# Mutating a minibinder against N-acetyldiaminobutyrate dehydratase

The surface our binder covers on N-acetyldiaminobutyrate dehydratase, from Hyphomicrobiales, is made of several loops and one short helix. It offers nonpolar side chains, exposed backbone and scattered charges. Every structure and binding change here is a model's prediction, not a measurement.

Target sequence: MACPPSHNTVRVLNSAADCPDLPIVVGSGRAKVVMWPGNGAIHRTFHVIELEQNDKTIDLAHPSDSAYYVAAGSGVIADLVSGERMPLIEGAMVHIDKGDRYRFEATATAGLKLIGGPCPADPQLYAHLAKAGETV

Starting binder, 88 residues: SEEERIERRREEAREMLRIALEILEEYAASGGAPEREAAVSQSRGMVVVASERNPAVFSEEDREAIREALSESDDVRESIAVIRRLLR

In silico complex, binder last:
Amino acid sequence: MACPPSHNTVRVLNSAADCPDLPIVVGSGRAKVVMWPGNGAIHRTFHVIELEQNDKTIDLAHPSDSAYYVAAGSGVIADLVSGERMPLIEGAMVHIDKGDRYRFEATATAGLKLIGGPCPADPQLYAHLAKAGETV
Amino acid sequence: SEEERIERRREEAREMLRIALEILEEYAASGGAPEREAAVSQSRGMVVVASERNPAVFSEEDREAIREALSESDDVRESIAVIRRLLR
């Protein structure tokens, strides 16, 4: 008989390994889905966004608040409603309100690495993924 | 097998297109309700990026059509038409 999925364990997820692509980067960089409802993260979602120089994300907006941490590099976040562009450097934290329209842009040769996401999940971001563990 | 992996990617792409179509059709049916614009813009952007990354699933002709209708045009009806064609 099939065993129920394990749900009471600590897990380590590495964005450089078997994480699904998140198709939001325009350019040579990539974004990965790391923590999301498909792997049991009911509230917090975490994506790793790695932008190379001159990369940007698509225009983004979510039905919930987001937070991001700048793990490396530098760039800007553009507020697409106000037109304001705010600099990002390593160690900066970004808060994005529900409904804010925004875009991340890498401006430095070292690129821009961001870790974060909306909480709760924006299901639109996972339209391309099958549910993990529940479809067996 | 490689064929099985490509087929899974095709099914994933079809699901993404189906959901994008839903979002765009609801926007059109609402008469272009402003509160739906952000979801429309995000959905269109994701389809463009996903198609550019999947040449095994999206032919060069299909990727060009997606770019023209979803990125270079603001007319949501053109986006809907292209997505419907790809889902046929």

The binder's second helix runs across target Pro23, Val25, Leu60 and Gln124, while its first meets target Gln124, Ala127 and His128. All mutations are in the binder, and each candidate is compared with the baseline, the best design so far.

## p.Glu37Pro, p.Ser43Thr and p.Gly45Leu

If we introduce these mutations, should we expect the binder to improve? No, expect a steep decline. The original residues only graze the target, yet the candidate has no reliable placement. Proline and branched threonine may unsettle the second helix.

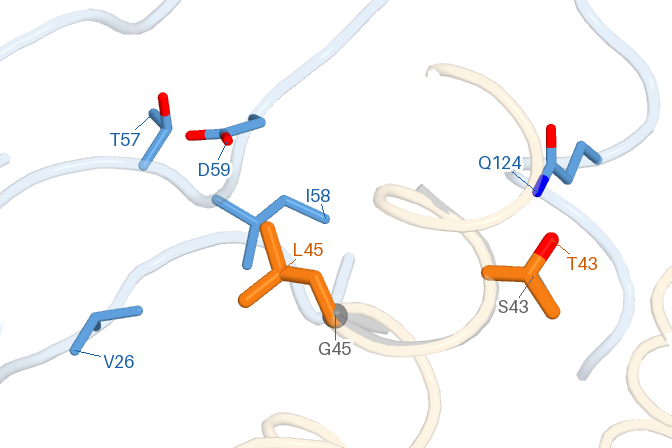
p.Gly45Leu and p.Ser43Thr, overlaid on the baseline pose near target Ile58 and Gln124, with old side chains gray, new ones orange and target residues blue. In every panel, a dashed line is a polar contact in that particular model; only those that persist from model to model count as bonds in the text.

## p.Met16Phe and p.Glu37Leu

Suppose the baseline acquires this pair: which way does binding move? Sharply downward, the model predicts, and no dependable pose emerges. Binder Met16 rests on target His128, where a rigid ring may fit less easily than flexible methionine.

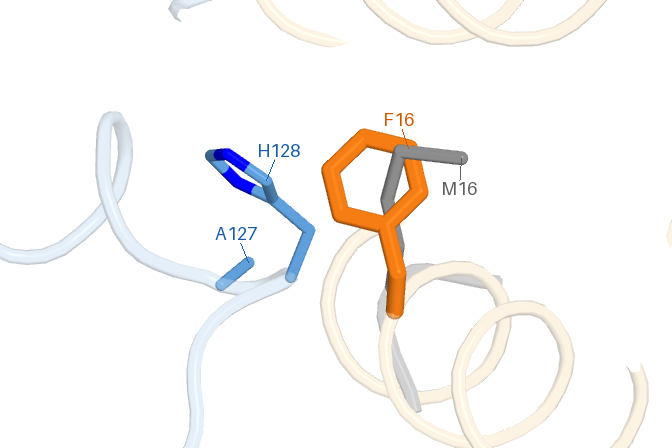
p.Met16Phe, overlaid on the baseline pose beside target Ala127 and His128.

## p.Glu15Asp and p.Arg53Leu

Does this candidate lose affinity? Yes, a large loss is predicted, with docking left uncertain. Binder Arg53 hydrogen-bonds to the backbone of target Val25 and Gly29, which leucine's side chain cannot do. Binder Glu15 is peripheral, so arginine is the likelier loss.

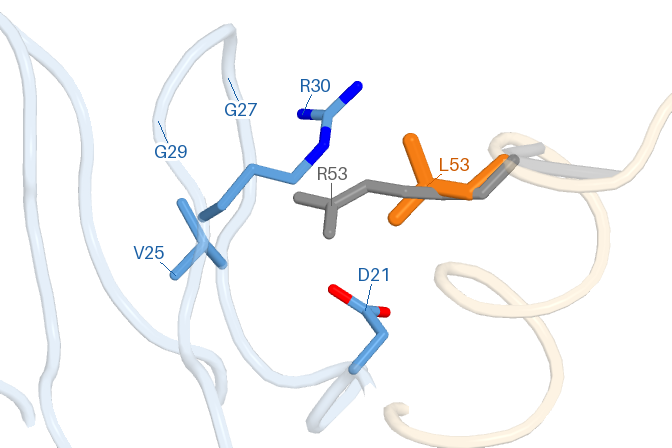
p.Arg53Leu, overlaid on the baseline pose near target Val25, Gly29 and Arg30.

## p.Ile19Val, p.Ser41Asp and p.Gly45Gln

Should we expect these three to help? No, predicted binding falls steeply, without a trustworthy pose. Valine shortens the side chain resting on target Ala127, and aspartate brings negative charge near target Asp59. Repulsion is plausible but not isolated.

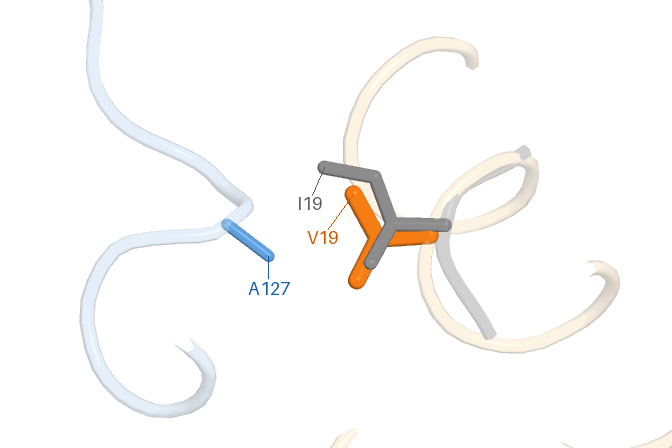
p.Ile19Val, overlaid on the baseline pose beside target Ala127.

## p.Met46Tyr and p.Ala50Tyr

With two new tyrosines, where does binding go? Upward, most likely, and this candidate becomes the baseline. Binder Tyr46 keeps methionine's contacts with target Pro23 and Leu125, and adds hydrogen bonds to the backbone of target Leu125, Ala127 and His128. Binder Tyr50 touches target Pro23, as alanine does, but also reaches His128.

Tyrosine offers a ring for packing and a hydroxyl for exposed backbone, which seems to suit this patch, though the two mutations share the credit.

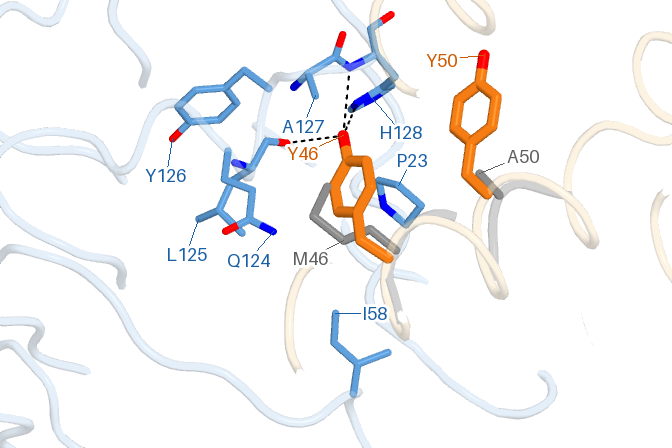
p.Met46Tyr and p.Ala50Tyr among target Pro23, Leu125, Ala127 and His128.

## p.Met16Leu and p.Ala38Asp

Does this pair cost affinity? Yes, heavily, by prediction, and the pose is unresolved. Binder Met16 now lies against target Ala127 and His128, where branched leucine may fit poorly. Aspartate could pair with target Arg101, alanine's neighbour, but no benefit shows.

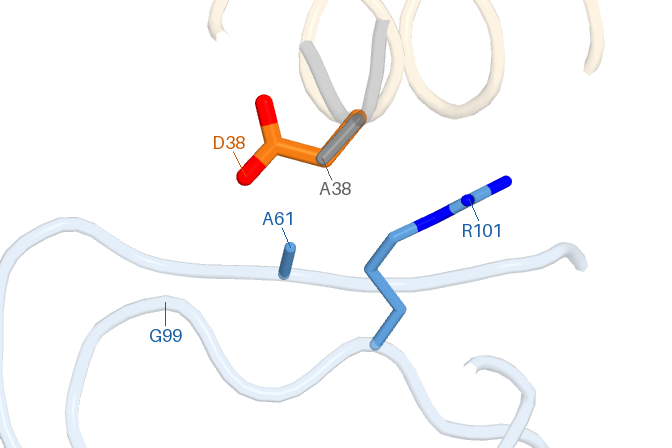
p.Ala38Asp near target Ala61 and Arg101.

## p.Ser43Gln, p.Gly45Trp and p.Val49Ile

If we enlarge these three side chains, should the binder improve? No, expect a severe decline and no credible docking. Binder Val49 already sits against target Pro23 and Val25, and Gly45 skims target Ile58, so this much added bulk may crowd the interface.

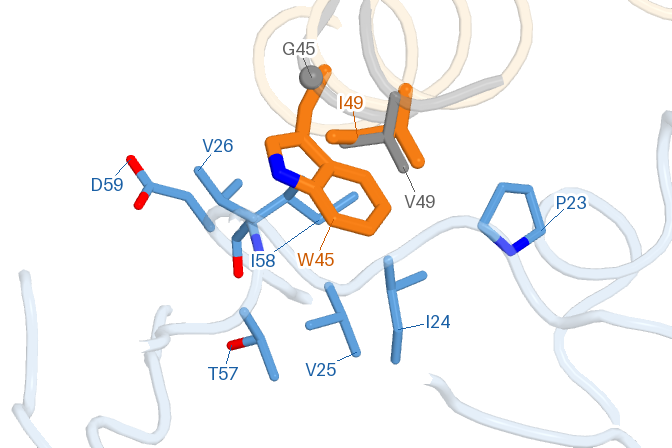
p.Val49Ile and p.Gly45Trp, overlaid on the baseline pose near target Pro23, Val25 and Ile58.

## p.Glu15Arg, p.Ile23Val and p.Gly45Glu

Were the baseline to take these on, which way would binding move? Probably nowhere, so the baseline stays. Binder Arg15 reaches target Leu129 and Ala130, while Val23 draws back from target Gln124. Binder Glu45 meets target Ile58 and bonds to the backbone of Asp59, but sits near its like charge. Gains and losses may cancel.

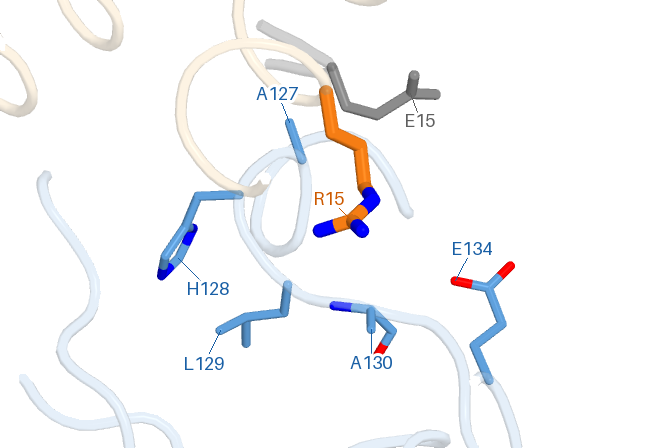
p.Glu15Arg near target His128, Leu129 and Ala130.

## p.Ile23Asp, p.Tyr46Val and p.Arg53Ala

Is affinity lost here? Yes, the predicted loss is large, and no firm pose remains. Valine and alanine cannot make the side-chain hydrogen bonds of binder Tyr46 and Arg53, and aspartate replaces nonpolar contact with target Gln124. Any of these could matter.

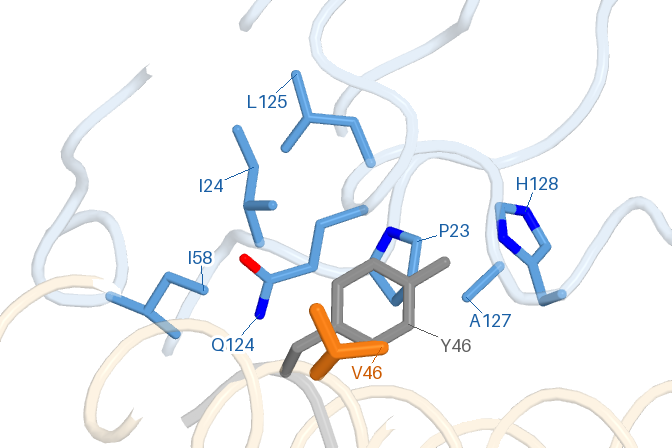
p.Tyr46Val, overlaid on the baseline pose near target Pro23, Leu125 and His128.

## p.Ala38Asp and p.Ser43Phe

Should we expect improvement from this pair? No, expect a steep drop, with placement in doubt. Binder Ser43 only brushes target Gln124, but a phenyl ring may not fit there. Aspartate beside target Arg101 could also contribute.

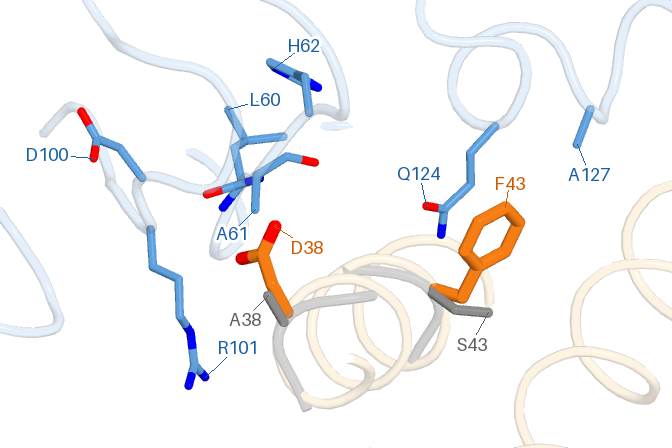
p.Ser43Phe and p.Ala38Asp, overlaid on the baseline pose near target Arg101 and Gln124.

## p.Glu15His, p.Gln42His and p.Tyr46Thr

Imagine these in the baseline: where does binding head? Far downward, most likely, with no convincing pose. Binder Gln42 hydrogen-bonds to target Asp122, Gln124 and the Ala61 backbone. Histidine may miss that geometry, while threonine lacks tyrosine's reach.

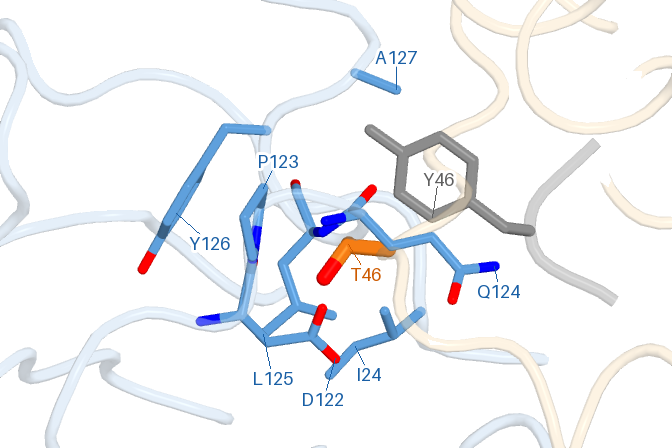
p.Tyr46Thr, overlaid on the baseline pose near target Gln124, Leu125 and Ala127.

## p.Glu15Arg, p.Met16Tyr and p.Arg53Lys

Does this candidate give up affinity? Yes, a decline is predicted. Binder Arg15 and Tyr16 add hydrogen bonds to the target, and Lys53 keeps those to target Gly27 and Gly29 while losing Val25. However, binder Tyr46 loses its backbone bonds to target Ala127 and His128, perhaps because the new ring disturbs that stretch.

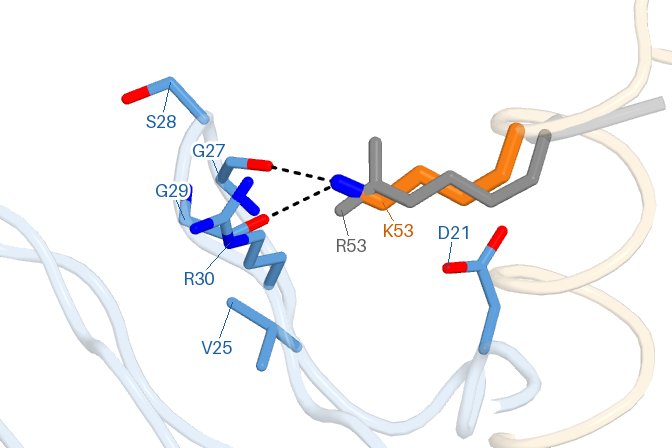
p.Arg53Lys beside target Val25, Gly27 and Gly29.

## p.Glu12Asp, p.Met16Glu and p.Arg53Gln

Would we expect these to strengthen binding? No, expect a large decline. Binder Asp12 stays marginal, Glu16 loses target His128, and Gln53 touches target Pro23 and Arg30 without arginine's backbone bonds. Binder Tyr46 again loses two backbone bonds, suggesting that it relies on Met16.

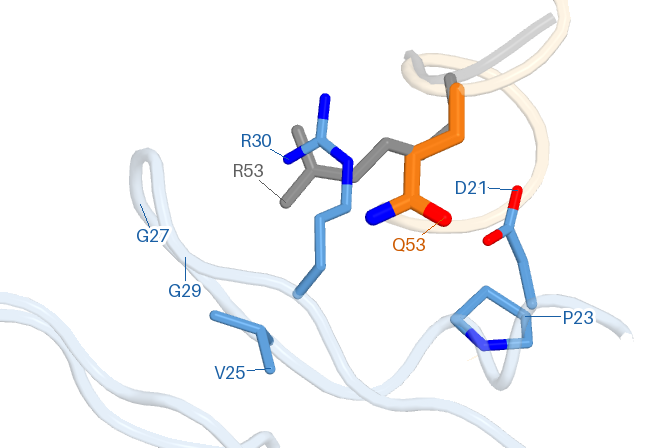
p.Arg53Gln near target Pro23, Gly29 and Arg30.

## p.Ile19Ala, p.Gly45Gln and p.Arg53Lys

If the baseline acquires these, which way does binding shift? Upward, by prediction, and all three carry forward into a new baseline. Binder Gln45 lies against target Ile58 and hydrogen-bonds to both backbone and side chain of Asp59, without glutamate's like charge. Binder Lys53 holds target Gly27 and Gly29 and no longer presses against positive Arg30, while Ala19 eases away from target Ala127.

The glutamine and lysine each appear in an earlier, poorer candidate, so context evidently matters.

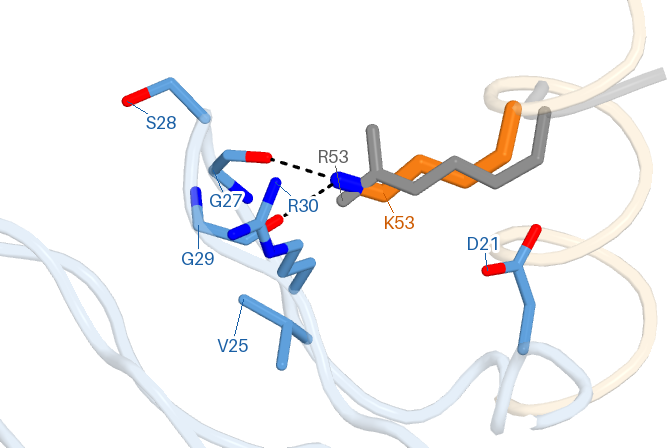
p.Arg53Lys beside target Gly27, Gly29 and Arg30.

## p.Met16Ile and p.Gln42Asp

Does affinity suffer with this pair? Yes, greatly, the model predicts, and it finds no secure pose. Aspartate is shorter than glutamine, lacks its hydrogen-bond donor and would face negative target Asp122. Isoleucine may also disturb the fit at target Ala127 and His128.

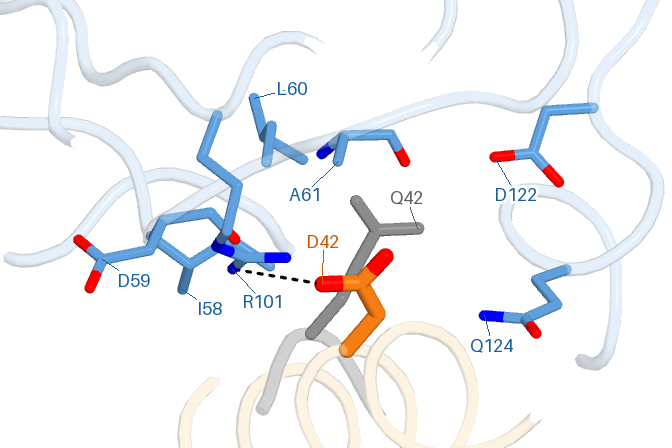
p.Gln42Asp near target Ala61, Asp122 and Gln124.

## p.Ala38Asp and p.Tyr46Leu

If we make these two mutations, should binding improve? No, expect a decline. Binder Asp38 forms a salt bridge with target Arg101. Binder Leu46 touches target Pro23, Ile58 and Gln124 but makes none of tyrosine's hydrogen bonds, a loss the salt bridge apparently cannot repay.

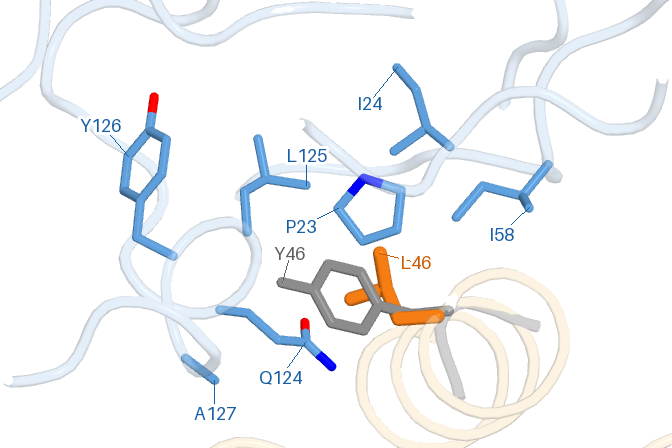
p.Tyr46Leu among target Pro23, Ile58 and Gln124.

## p.Gln45Arg and p.Tyr46Gln

Given this pair, which direction does binding take? Steeply downward, most likely. Despite its complementary charge, binder Arg45 loses the bonds to target Asp59 and touches only Ile58. Binder Gln46 trades tyrosine's network for a bond to the target Gln124 backbone, suggesting that polarity alone is insufficient.

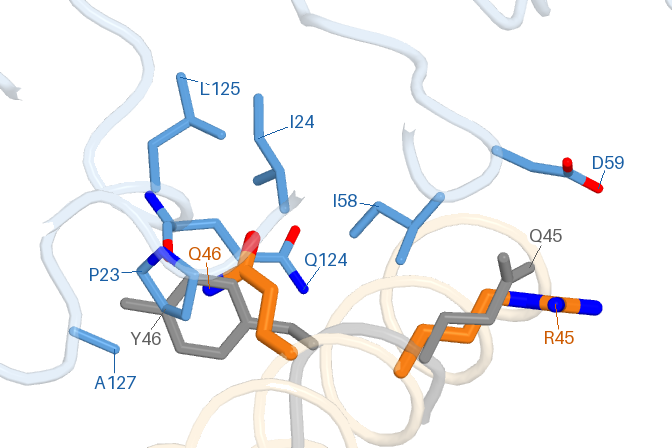
p.Tyr46Gln and p.Gln45Arg near target Ile58, Asp59 and Gln124.

## p.Gln42Glu, p.Tyr50Ser and p.Lys53Asp

Does this candidate lose affinity? Yes, a major loss is expected, with no clear docking. Glutamate would put negative charge by target Asp122, and serine removes the ring against target Pro23 and His128. Aspartate cannot donate lysine's bonds to the target's glycine loop.

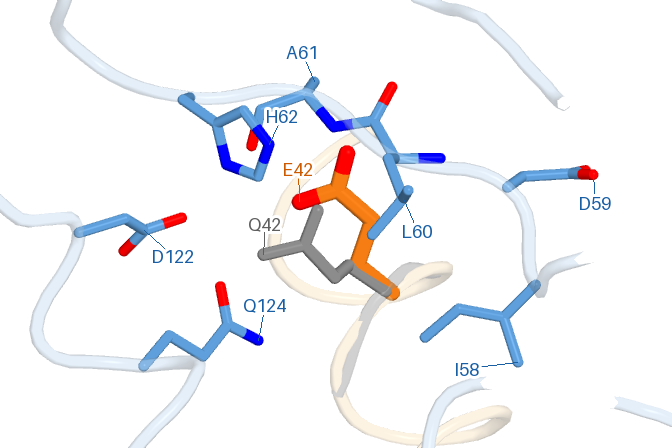
p.Gln42Glu, overlaid on the baseline pose near target Ala61, Asp122 and Gln124.

## p.Pro34Glu and p.Ala39Tyr

Should we expect these to improve the binder? No, expect no meaningful change, so the baseline stays. Binder position 34 makes no lasting target contact either way. Binder Tyr39 meets target Ala61 and His62, but alanine's backbone bond to target Gln124 disappears, perhaps an even trade.

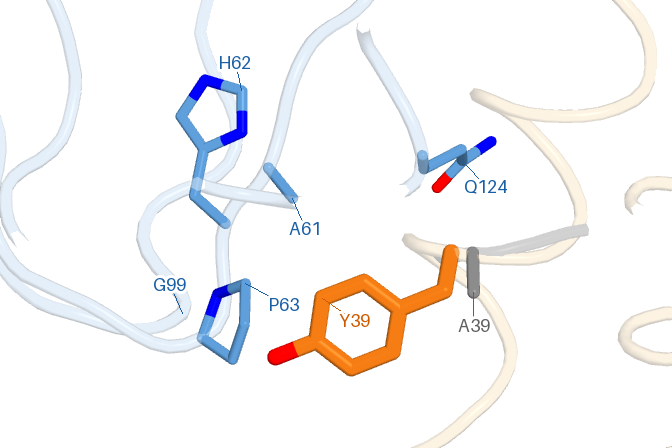
p.Ala39Tyr near target Ala61, His62 and Gln124.

## What this target wants from a binder

The best design carries p.Ile19Ala, p.Gly45Gln, p.Met46Tyr, p.Ala50Tyr and p.Arg53Lys. Its interface is confidently modelled, and it is predicted to bind far better than the starting design.

Final binder: SEEERIERRREEAREMLRAALEILEEYAASGGAPEREAAVSQSRQYVVVYSEKNPAVFSEEDREAIREALSESDDVRESIAVIRRLLR

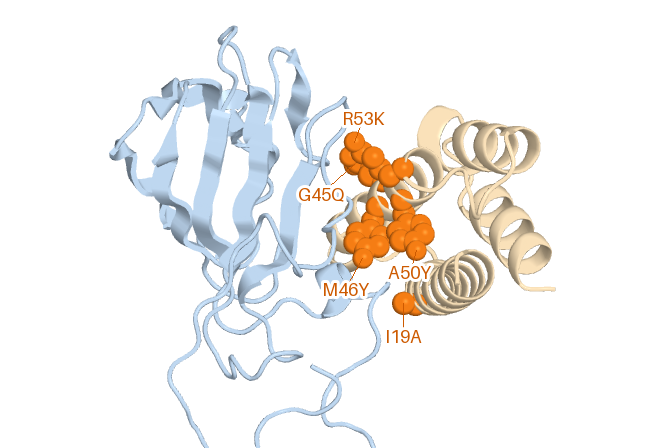
The final complex, with the target pale blue, the binder pale orange and mutated side chains as orange spheres.

The predictions favor a second helix that pairs packing with hydrogen bonds to exposed target backbone. Binder Tyr46 and Tyr50 span target Pro23 and His128, with Val49 as a compact nonpolar neighbour. Neutral amides at binder positions 42 and 45 suit target Asp122 and Asp59, and a long, positive donor at 53 suits the loop around target Gly27 and Gly29. On the first helix, flexible Met16 is favored against target Ala127 and His128.

The predictions argue against replacing binder Met16 or Tyr46, putting an acid at 42, enlarging Ser43 or removing the positive charge at 53. Since every candidate combines mutations, these preferences remain inferences about individual positions.